Client: The target is a DUF86 domain-containing protein, or possibly one domain of it. Its sequence is: MKDDRIYFGHILEATNKILTYTTAGYENFAGDSKTQDAVIRNFEIIGEAAGKISDVARLQYPEMPWKAVIGLRNILIHDYAGVDLNRVWDIIKNHLPSLKATVEKILHN

The starting binder is a nanobody: QVQLVESGGGLVQAGGSLRLSCAASGFTFSKSAMGWYRQAPGKQRELVAAILFLYYEEYGDSVKGRFTISRGNAKNTVYLQMNSLSVEDTAVYYCARYRNPQPDNPPPGEVDYWGQGTQVTVSS

Predicted complex (target, then binder):
């Protein structure tokens, strides 16, 4: 319970880092492997933090897509298939803002 | 108007592969959850695969490890790669759009639009 808000805070912090790191657009993201690595690391942090949140909190906040968020690491980590930068970018542009809004609502409770 | 148009169906030998495509129009494809369903004669329509929020993938138990869902947002198309096909995979395959673009957790929620379907026939 009390630790859960810390983990929600970690999710929000990592989300904000990803958004900050990618403000320069797709072309800059696709051309900079350091930025790509930093973005992927922060997605892993999001999944790890979500996995540490208690079952009680997960039941309390069903609007959070728990399986998908916890599984982000599996979506992004491939053995030798590599990382699909278009998939990562699509998640940043079309999915991450909704996730951020959900976590913000939870923390303002 | 929402349109979902399936293609790529046909006759294939057991053990073979087939790739289905679903061209989508009339909505913001990149923000939508999408799926594939199938219906064999005399059976209920069943989930084959879904690609949900955050690219989370859901598969029916009978197709896990053999089928792969993917999406191409630049082409507004969702794909189903079907490998190691058997006679039991014979069905009409339907493209589906989910009503909730951000479904809570698997399983996917309500389908609000269906394609017309494409026939897949697996011969022994």
């Amino acid at each position: 319970m009390k630790d859960d808000r810390i983990y929600f805070g970690h999710i929000l912090e990592a989300t904000n880092k990803i958004l900050t790191y990618t403000t320069a657009g797709y072309e800059n993201f696709a051309g900079d492997s350091k930025t790509q690595d930093a973005v992927i690391r922060n997605f892993e942090i999001i999944g790890e933090a979500a996995g540490k949140i208690s079952d009680v909190a997960r039941l309390q906040y069903p609007e959070m897509p728990w399986k998908a968020v916890i599984g982000l690491r599996n979506i992004l980590i491939h053995d030798y298939a590599g990382v699909d930068l278009n998939r990562v970018w699509d998640i940043i542009k079309n999915h991450l803002p909704s996730l951020k809004a959900t976590v913000e609502k939870i923390l303002h409770n | 108007q929402v349109q979902l148009v399936e293609s790529g169906g046909g006759l294939v030998q057991a053990g073979g592969s087939l790739r289905l495509s679903c061209a989508a129009s009339g909505f913001t494809f990149s923000k939508s959850a999408m799926g594939w369903y199938r219906q064999a004669p005399g059976k209920q329509r069943e989930l084959v695969a879904a690609i949900l929020f955050l690219y989370y993938e859901e598969y029916g138990d009978s197709v896990k490890g053999r089928f792969t869902i993917s999406r191409g947002n630049a082409k507004n198309t969702v794909y189903l790669q079907m490998n190691s096909l058997s006679v039991e995979d014979t069905a009409v395959y339907y493209c589906a759009r989910y009503r909730n673009p951000q479904p809570d957790n698997p399983p996917p929620g309500e389908v609000d639009y269906w394609g017309q379907g494409t026939q897949v026939t697996v011969s022994s």

Where does it sit?

Consultant: On a mostly helical surface, from target loop residue P65 through I75 and from R87 through S98. Numbering runs sequentially along each chain, without an antibody scheme. Every structure and binding verdict here comes from computation, with no experiment behind it.

The binder's CDR2 supplies most of the contact. F53 lies against target P65, H95 and S98. L54 meets target A68, V69, L72 and H95, and its backbone hydrogen-bonds to H95. Y55 covers target R87, D90 and I91, and Y56 rests on target K67 and A68. Both Y55 and framework N73 hydrogen-bond to target D90. CDR1's K31 touches target N94, and CDR3's P106 touches target K67.

Client: With that as the baseline, is binder L54->F affinity-enhancing, affinity-reducing or neutral?

Consultant: Neutral, by prediction, so the baseline stays. Phenylalanine keeps leucine's contacts and backbone hydrogen bond and also reaches target I91, L96 and L99, while binder Y56 picks up target I75. This hydrophobic patch seems to have room for a ring, but the added contact brings no clear benefit.

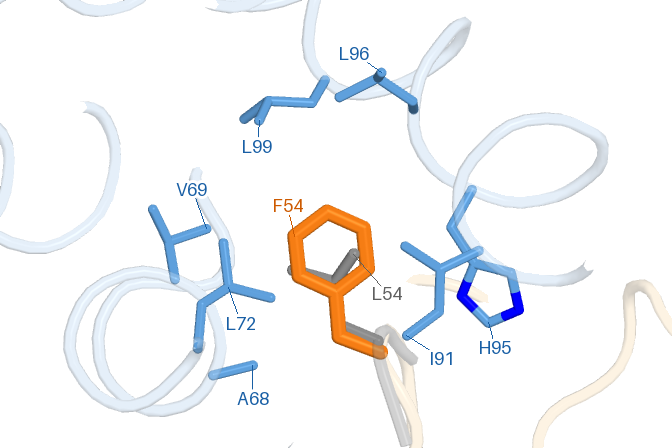
Binder L54->F, with the old side chain gray, the new one orange, and target residues including A68, V69, L72 and H95 blue. Throughout, dashed lines are the polar contacts of just the one model drawn; the discussion ignores those that don't recur across predictions.

Client: Tighter or looser binding after D104->F in CDR3?

Consultant: Looser, the prediction says. The aspartate only grazes target P65, and with phenylalanine the design has no reliable pose. So light a contact does not explain the loss.

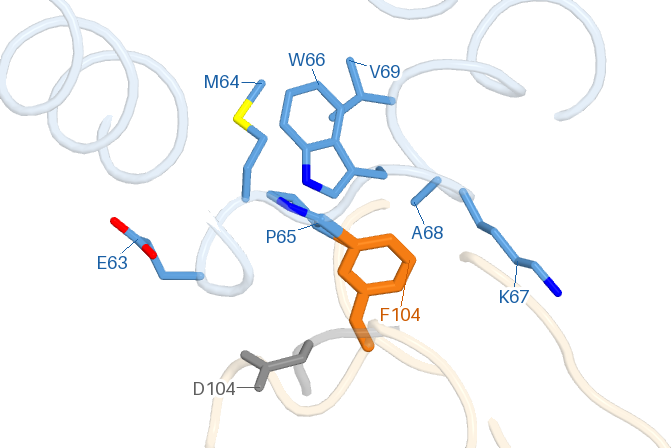
Binder D104->F beside target E63 through V69.

Client: Does its neighbour's swap, N105->Y, leave binding intact?

Consultant: Yes, predicted binding is essentially untouched. The asparagine brushes target M64, W66 and K67, whereas tyrosine finds no lasting partner. Binder F53 gains target L99 and binder Y56 gains target I75, without a net advantage, so the baseline keeps N105.

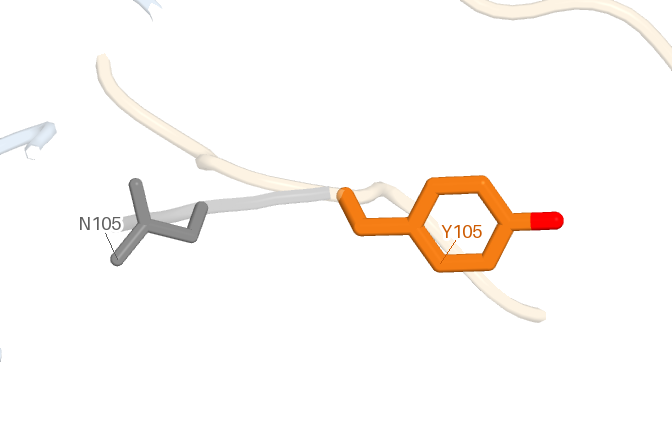
Binder N105->Y, with the old binder laid onto the new pose and no target residue near enough to draw.

Client: How does Y56->Q in CDR2 affect the thermodynamic favourability of binding?

Consultant: It goes down sharply in the model. Tyrosine rests on target K67 and A68, and the glutamine design cannot be placed with confidence. A flat ring probably covers lysine's hydrocarbon stem and alanine's methyl group better than a flexible amide can.

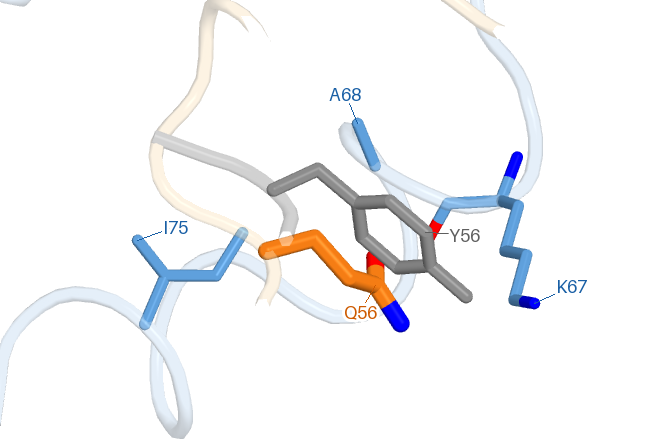
Binder Y56->Q with target K67, A68 and I75.

Client: How would you classify Q102->M in CDR3?

Consultant: As affinity-enhancing in the prediction, and this design becomes the baseline. Glutamine hardly reaches target S98, while methionine settles against both S98 and P65. Binder F53 also gains target L99, and binder Y55 gains target H95. A flexible, nonpolar chain plausibly suits the proline ring better than a polar amide does.

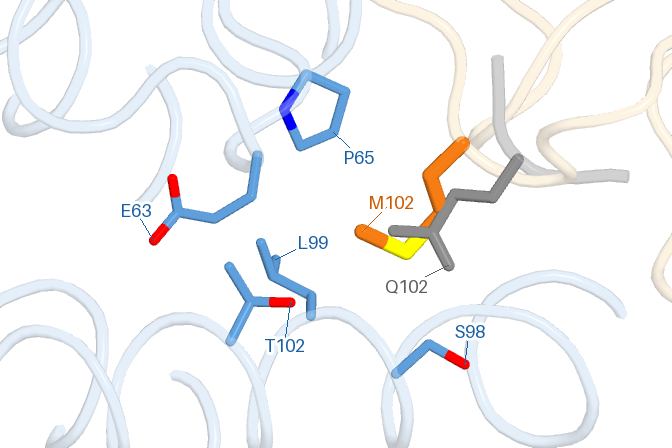
Binder Q102->M with target E63, P65, S98, L99 and T102.

Client: Tighter or looser with L54->Y, P103->Y and D104->Y together?

Consultant: Much looser, as modelled. In the baseline, L54 occupies the patch around target V69 and L72, P103 skims target P65, and D104 now rests against that proline. With the tyrosines, no dependable pose emerges. Burying a hydroxyl at position 54 may be costly, but this design cannot separate the swaps.

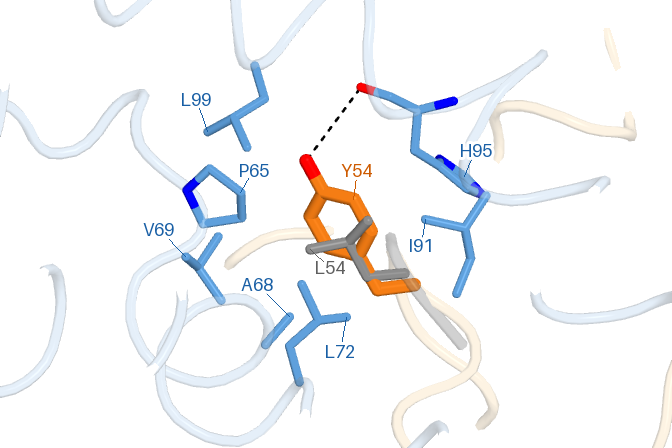
Binder L54->Y among target residues including A68, V69, L72 and H95.

Client: Does F53->Y leave binding intact?

Consultant: No, it is predicted to impair binding severely. Phenylalanine fits among target P65, H95, S98 and L99, and adding just a hydroxyl leaves the binder's placement uncertain. I infer that this spot lacks either the room or a hydrogen-bond partner for it.

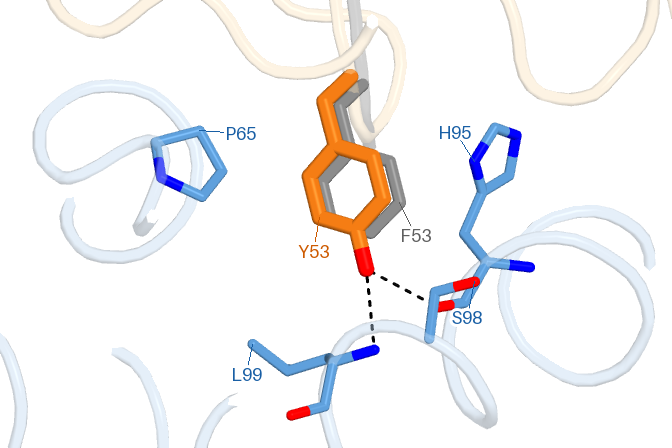
Binder F53->Y with target P65, H95, S98 and L99.

Client: What happens to the favourability of binding with L52->F?

Consultant: Computed favourability falls a long way. Binder L52 makes only glancing contact with target H95, yet the phenylalanine design has no trustworthy pose. The contacts do not account for that, though a bulkier residue might disturb the neighbouring CDR2 side chains.

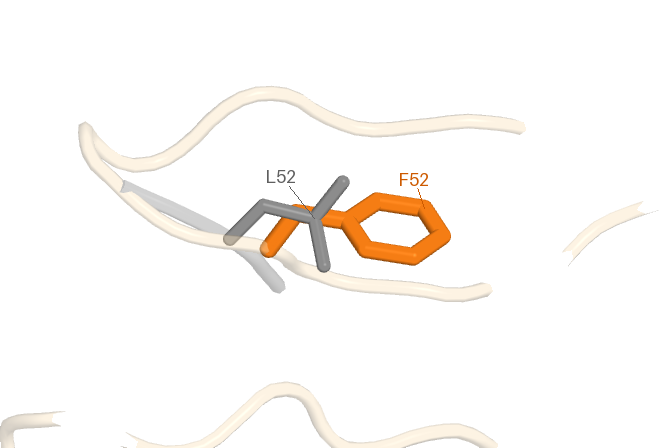
Binder L52->F, with no target residue close enough to show.

Client: Is L54->N enhancing, reducing or neutral for affinity?

Consultant: Strongly affinity-reducing, by prediction. Leucine lies against target A68, V69, L72 and H95, and asparagine yields no convincing complex. The two are similar in size, and the larger phenylalanine is tolerated, so the likely problem is a polar amide on a largely hydrophobic surface.

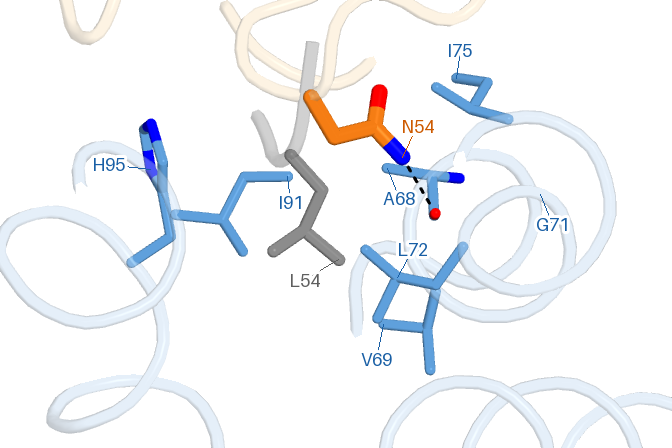
Binder L54->N with target residues including A68, V69, L72 and H95.

Client: Tighter or looser after combining F53->Q, M102->L and D104->Y?

Consultant: Far looser is the expectation. All the original residues lean on target P65, with F53 and M102 also meeting S98, and the new design has no settled pose. Losing the F53 ring is a reasonable suspect, but either CDR3 swap could contribute.

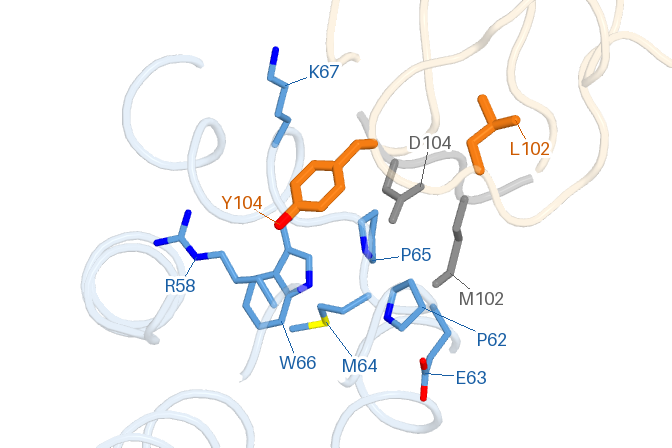
Binder D104->Y and M102->L, with the variant laid onto the earlier design's pose, near target R58 and P62 through K67.

Client: Does S32->A in CDR1 leave binding intact?

Consultant: Yes, and it improves predicted binding, so A32 joins M102 in the baseline. Neither serine nor alanine has a steady contact with the target, which leaves the gain unexplained. An effect on CDR1's own shape is one possibility.

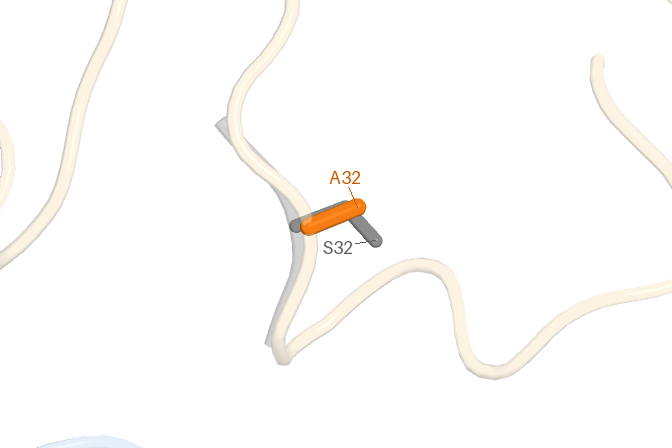
Binder S32->A, with no target residue within drawing distance.

Client: How is the favourability of binding affected by M102->F?

Consultant: It drops steeply in the prediction, and methionine stays. Phenylalanine touches the same target residues, P65 and S98, so the partners alone give no reason. Since methionine outperforms both glutamine and phenylalanine, the position may need flexibility as well as nonpolar character.

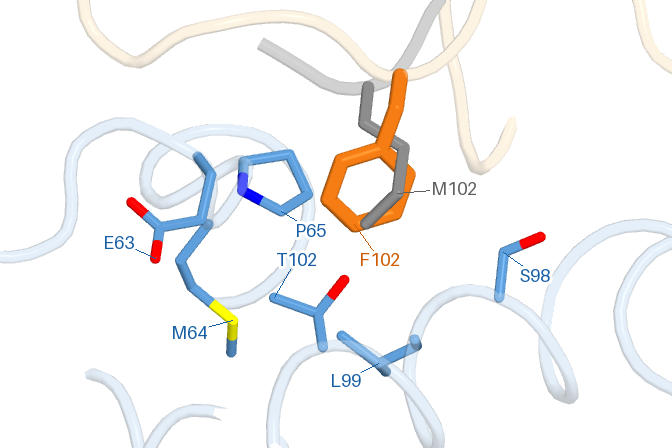
Binder M102->F with target residues including P65, S98 and L99.

Client: Which class does P107->T in CDR3 fall into?

Consultant: Affinity-enhancing, as computed, and it is carried into the baseline. Neither residue at 107 holds on to the target, but binder N105 and the backbone of binder D104 gain hydrogen bonds to target K67. Removing proline's backbone constraint may let the loop settle against that lysine.

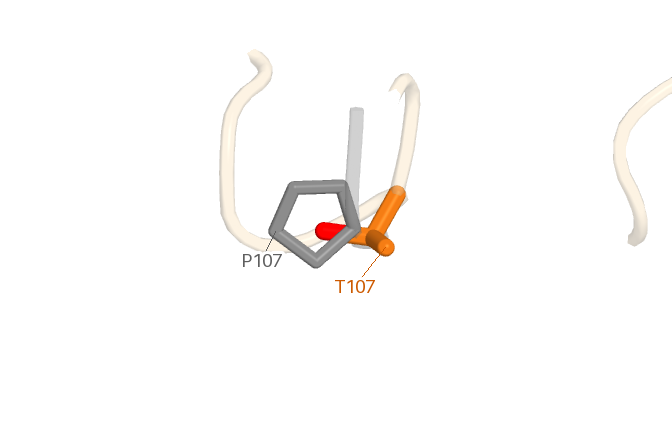
Binder P107->T, with no target residue near enough to appear.

Client: Tighter or looser with T28->D, A33->S and P103->V?

Consultant: Tighter in the model, and the baseline takes all three. The CDR1 positions, 28 and 33, have no persistent target contact before or after, and valine at 103 gives up proline's faint touch on target P65. These contacts offer no explanation, and no single swap can take the credit.

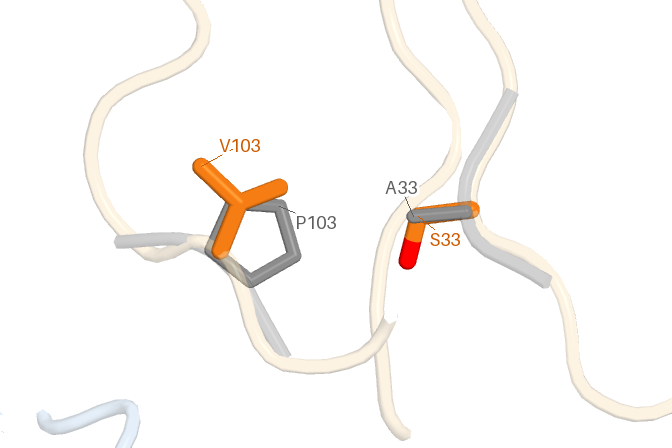
Binder P103->V and A33->S, with no target residue close enough to draw.

Client: Does binding stay intact with L52->R, F53->L and Y55->F?

Consultant: No, predicted binding suffers badly, and no reliable pose remains. The swaps put a charge where L52 grazes target H95, remove the F53 ring from target P65 and L99, and delete the Y55 hydroxyl, the likely source of its hydrogen bond to target D90. Any of these could matter.

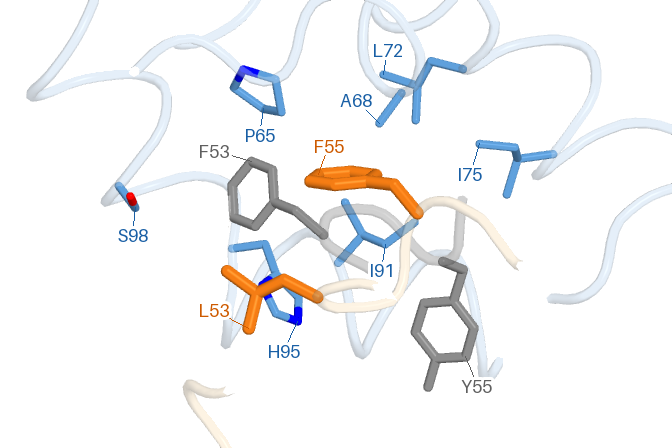
Binder Y55->F and F53->L with target residues including P65, I91, H95 and S98.

Client: How do K31->E, Y56->T and D104->E together affect the favourability of binding?

Consultant: It is computed to go down greatly. In the baseline, K31 touches target N94, and Y56 covers target K67, A68 and I75. D104 rests on target P65 and K67 and hydrogen-bonds to the backbone of W66 and K67.

Afterwards, E31 lies against target K67, T56 hydrogen-bonds to target H95 and the N94 backbone, and E104 sits against target D90, bringing negative charges together. Such different partners suggest that the binder has reoriented, so the loss cannot be pinned on one swap.

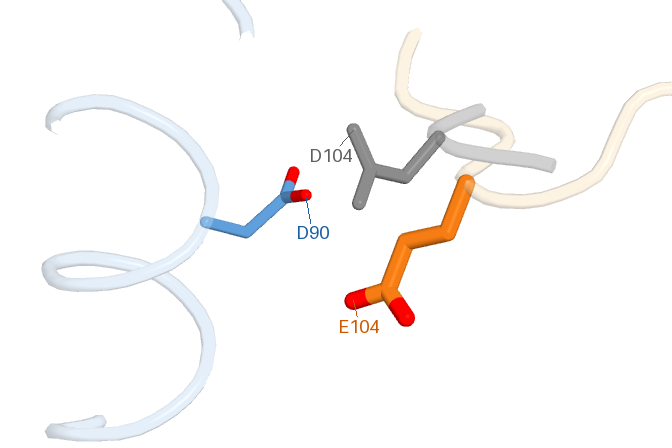
Binder D104->E near target D90, with the old binder laid onto the new pose.

Client: And Y56->F: affinity-enhancing, affinity-reducing or neutral?

Consultant: Predicted to be neutral, so tyrosine stays. Phenylalanine keeps target K67 and A68, though it loses I75. Set beside the large loss with glutamine, this suggests that the ring matters here and the hydroxyl is dispensable.

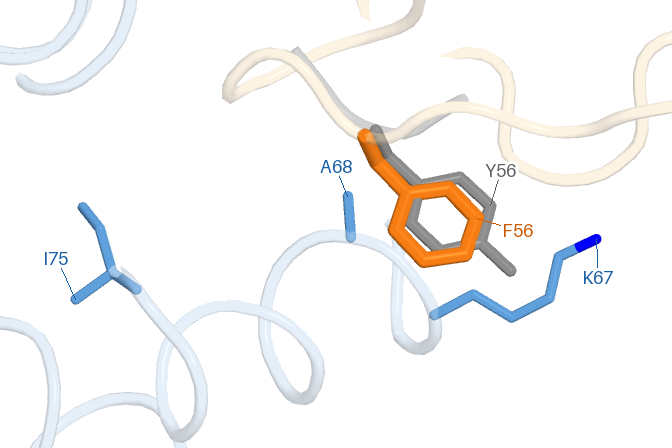
Binder Y56->F with target K67, A68 and I75.

Client: Which design comes out best overall?

Consultant: The one carrying T28->D, S32->A, A33->S, Q102->M, P103->V and P107->T: QVQLVESGGGLVQAGGSLRLSCAASGFDFSKASMGWYRQAPGKQRELVAAILFLYYEEYGDSVKGRFTISRGNAKNTVYLQMNSLSVEDTAVYYCARYRNPMVDNPTPGEVDYWGQGTQVTVSS

Its predicted binding is far better than the starting design's, and its interface is modelled with confidence. CDR2 is unchanged in sequence, and among the swapped residues only M102 steadily touches the target. The complex also has binder S30 against target N94 and a salt bridge from binder E58 to target K67.

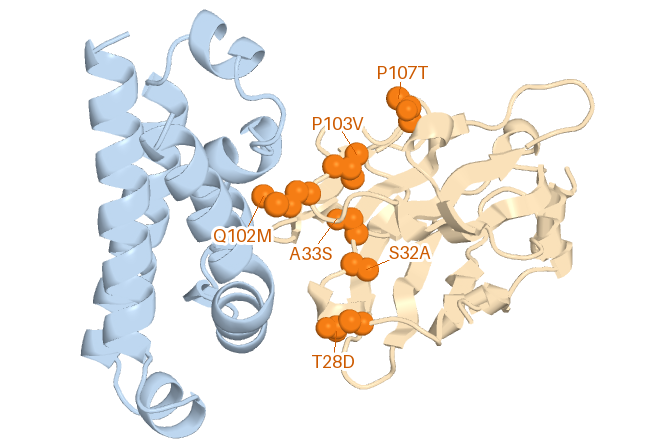
The whole final complex, with the target pale blue, the binder pale orange and side chains that differ from the start as orange spheres.

Client: So what does this target want from a binder?

Consultant: The predictions favour a hydrophobic, aromatic CDR2 at the centre. That means phenylalanine at 53 against target P65, H95 and L99, leucine or phenylalanine at 54 on target A68, V69 and L72, and tyrosine or phenylalanine at 56 over target K67 and A68. Binder Y55 and N73 supply hydrogen bonds to target D90, although neither is tested alone.

In CDR3, they favour methionine at 102 against target P65 and S98, and aspartate at 104 beside the backbone of target W66 and K67. Residues without direct contact count too, with alanine preferred to serine at 32 and threonine to proline at 107.

They argue against an added hydroxyl at binder position 53, polar amides at 54 or 56, and phenylalanine at 52, 102 or 104. Extra aromatic bulk is at best neutral in these designs, so the predictions favour preserving the CDR2 core and refining the loops around it.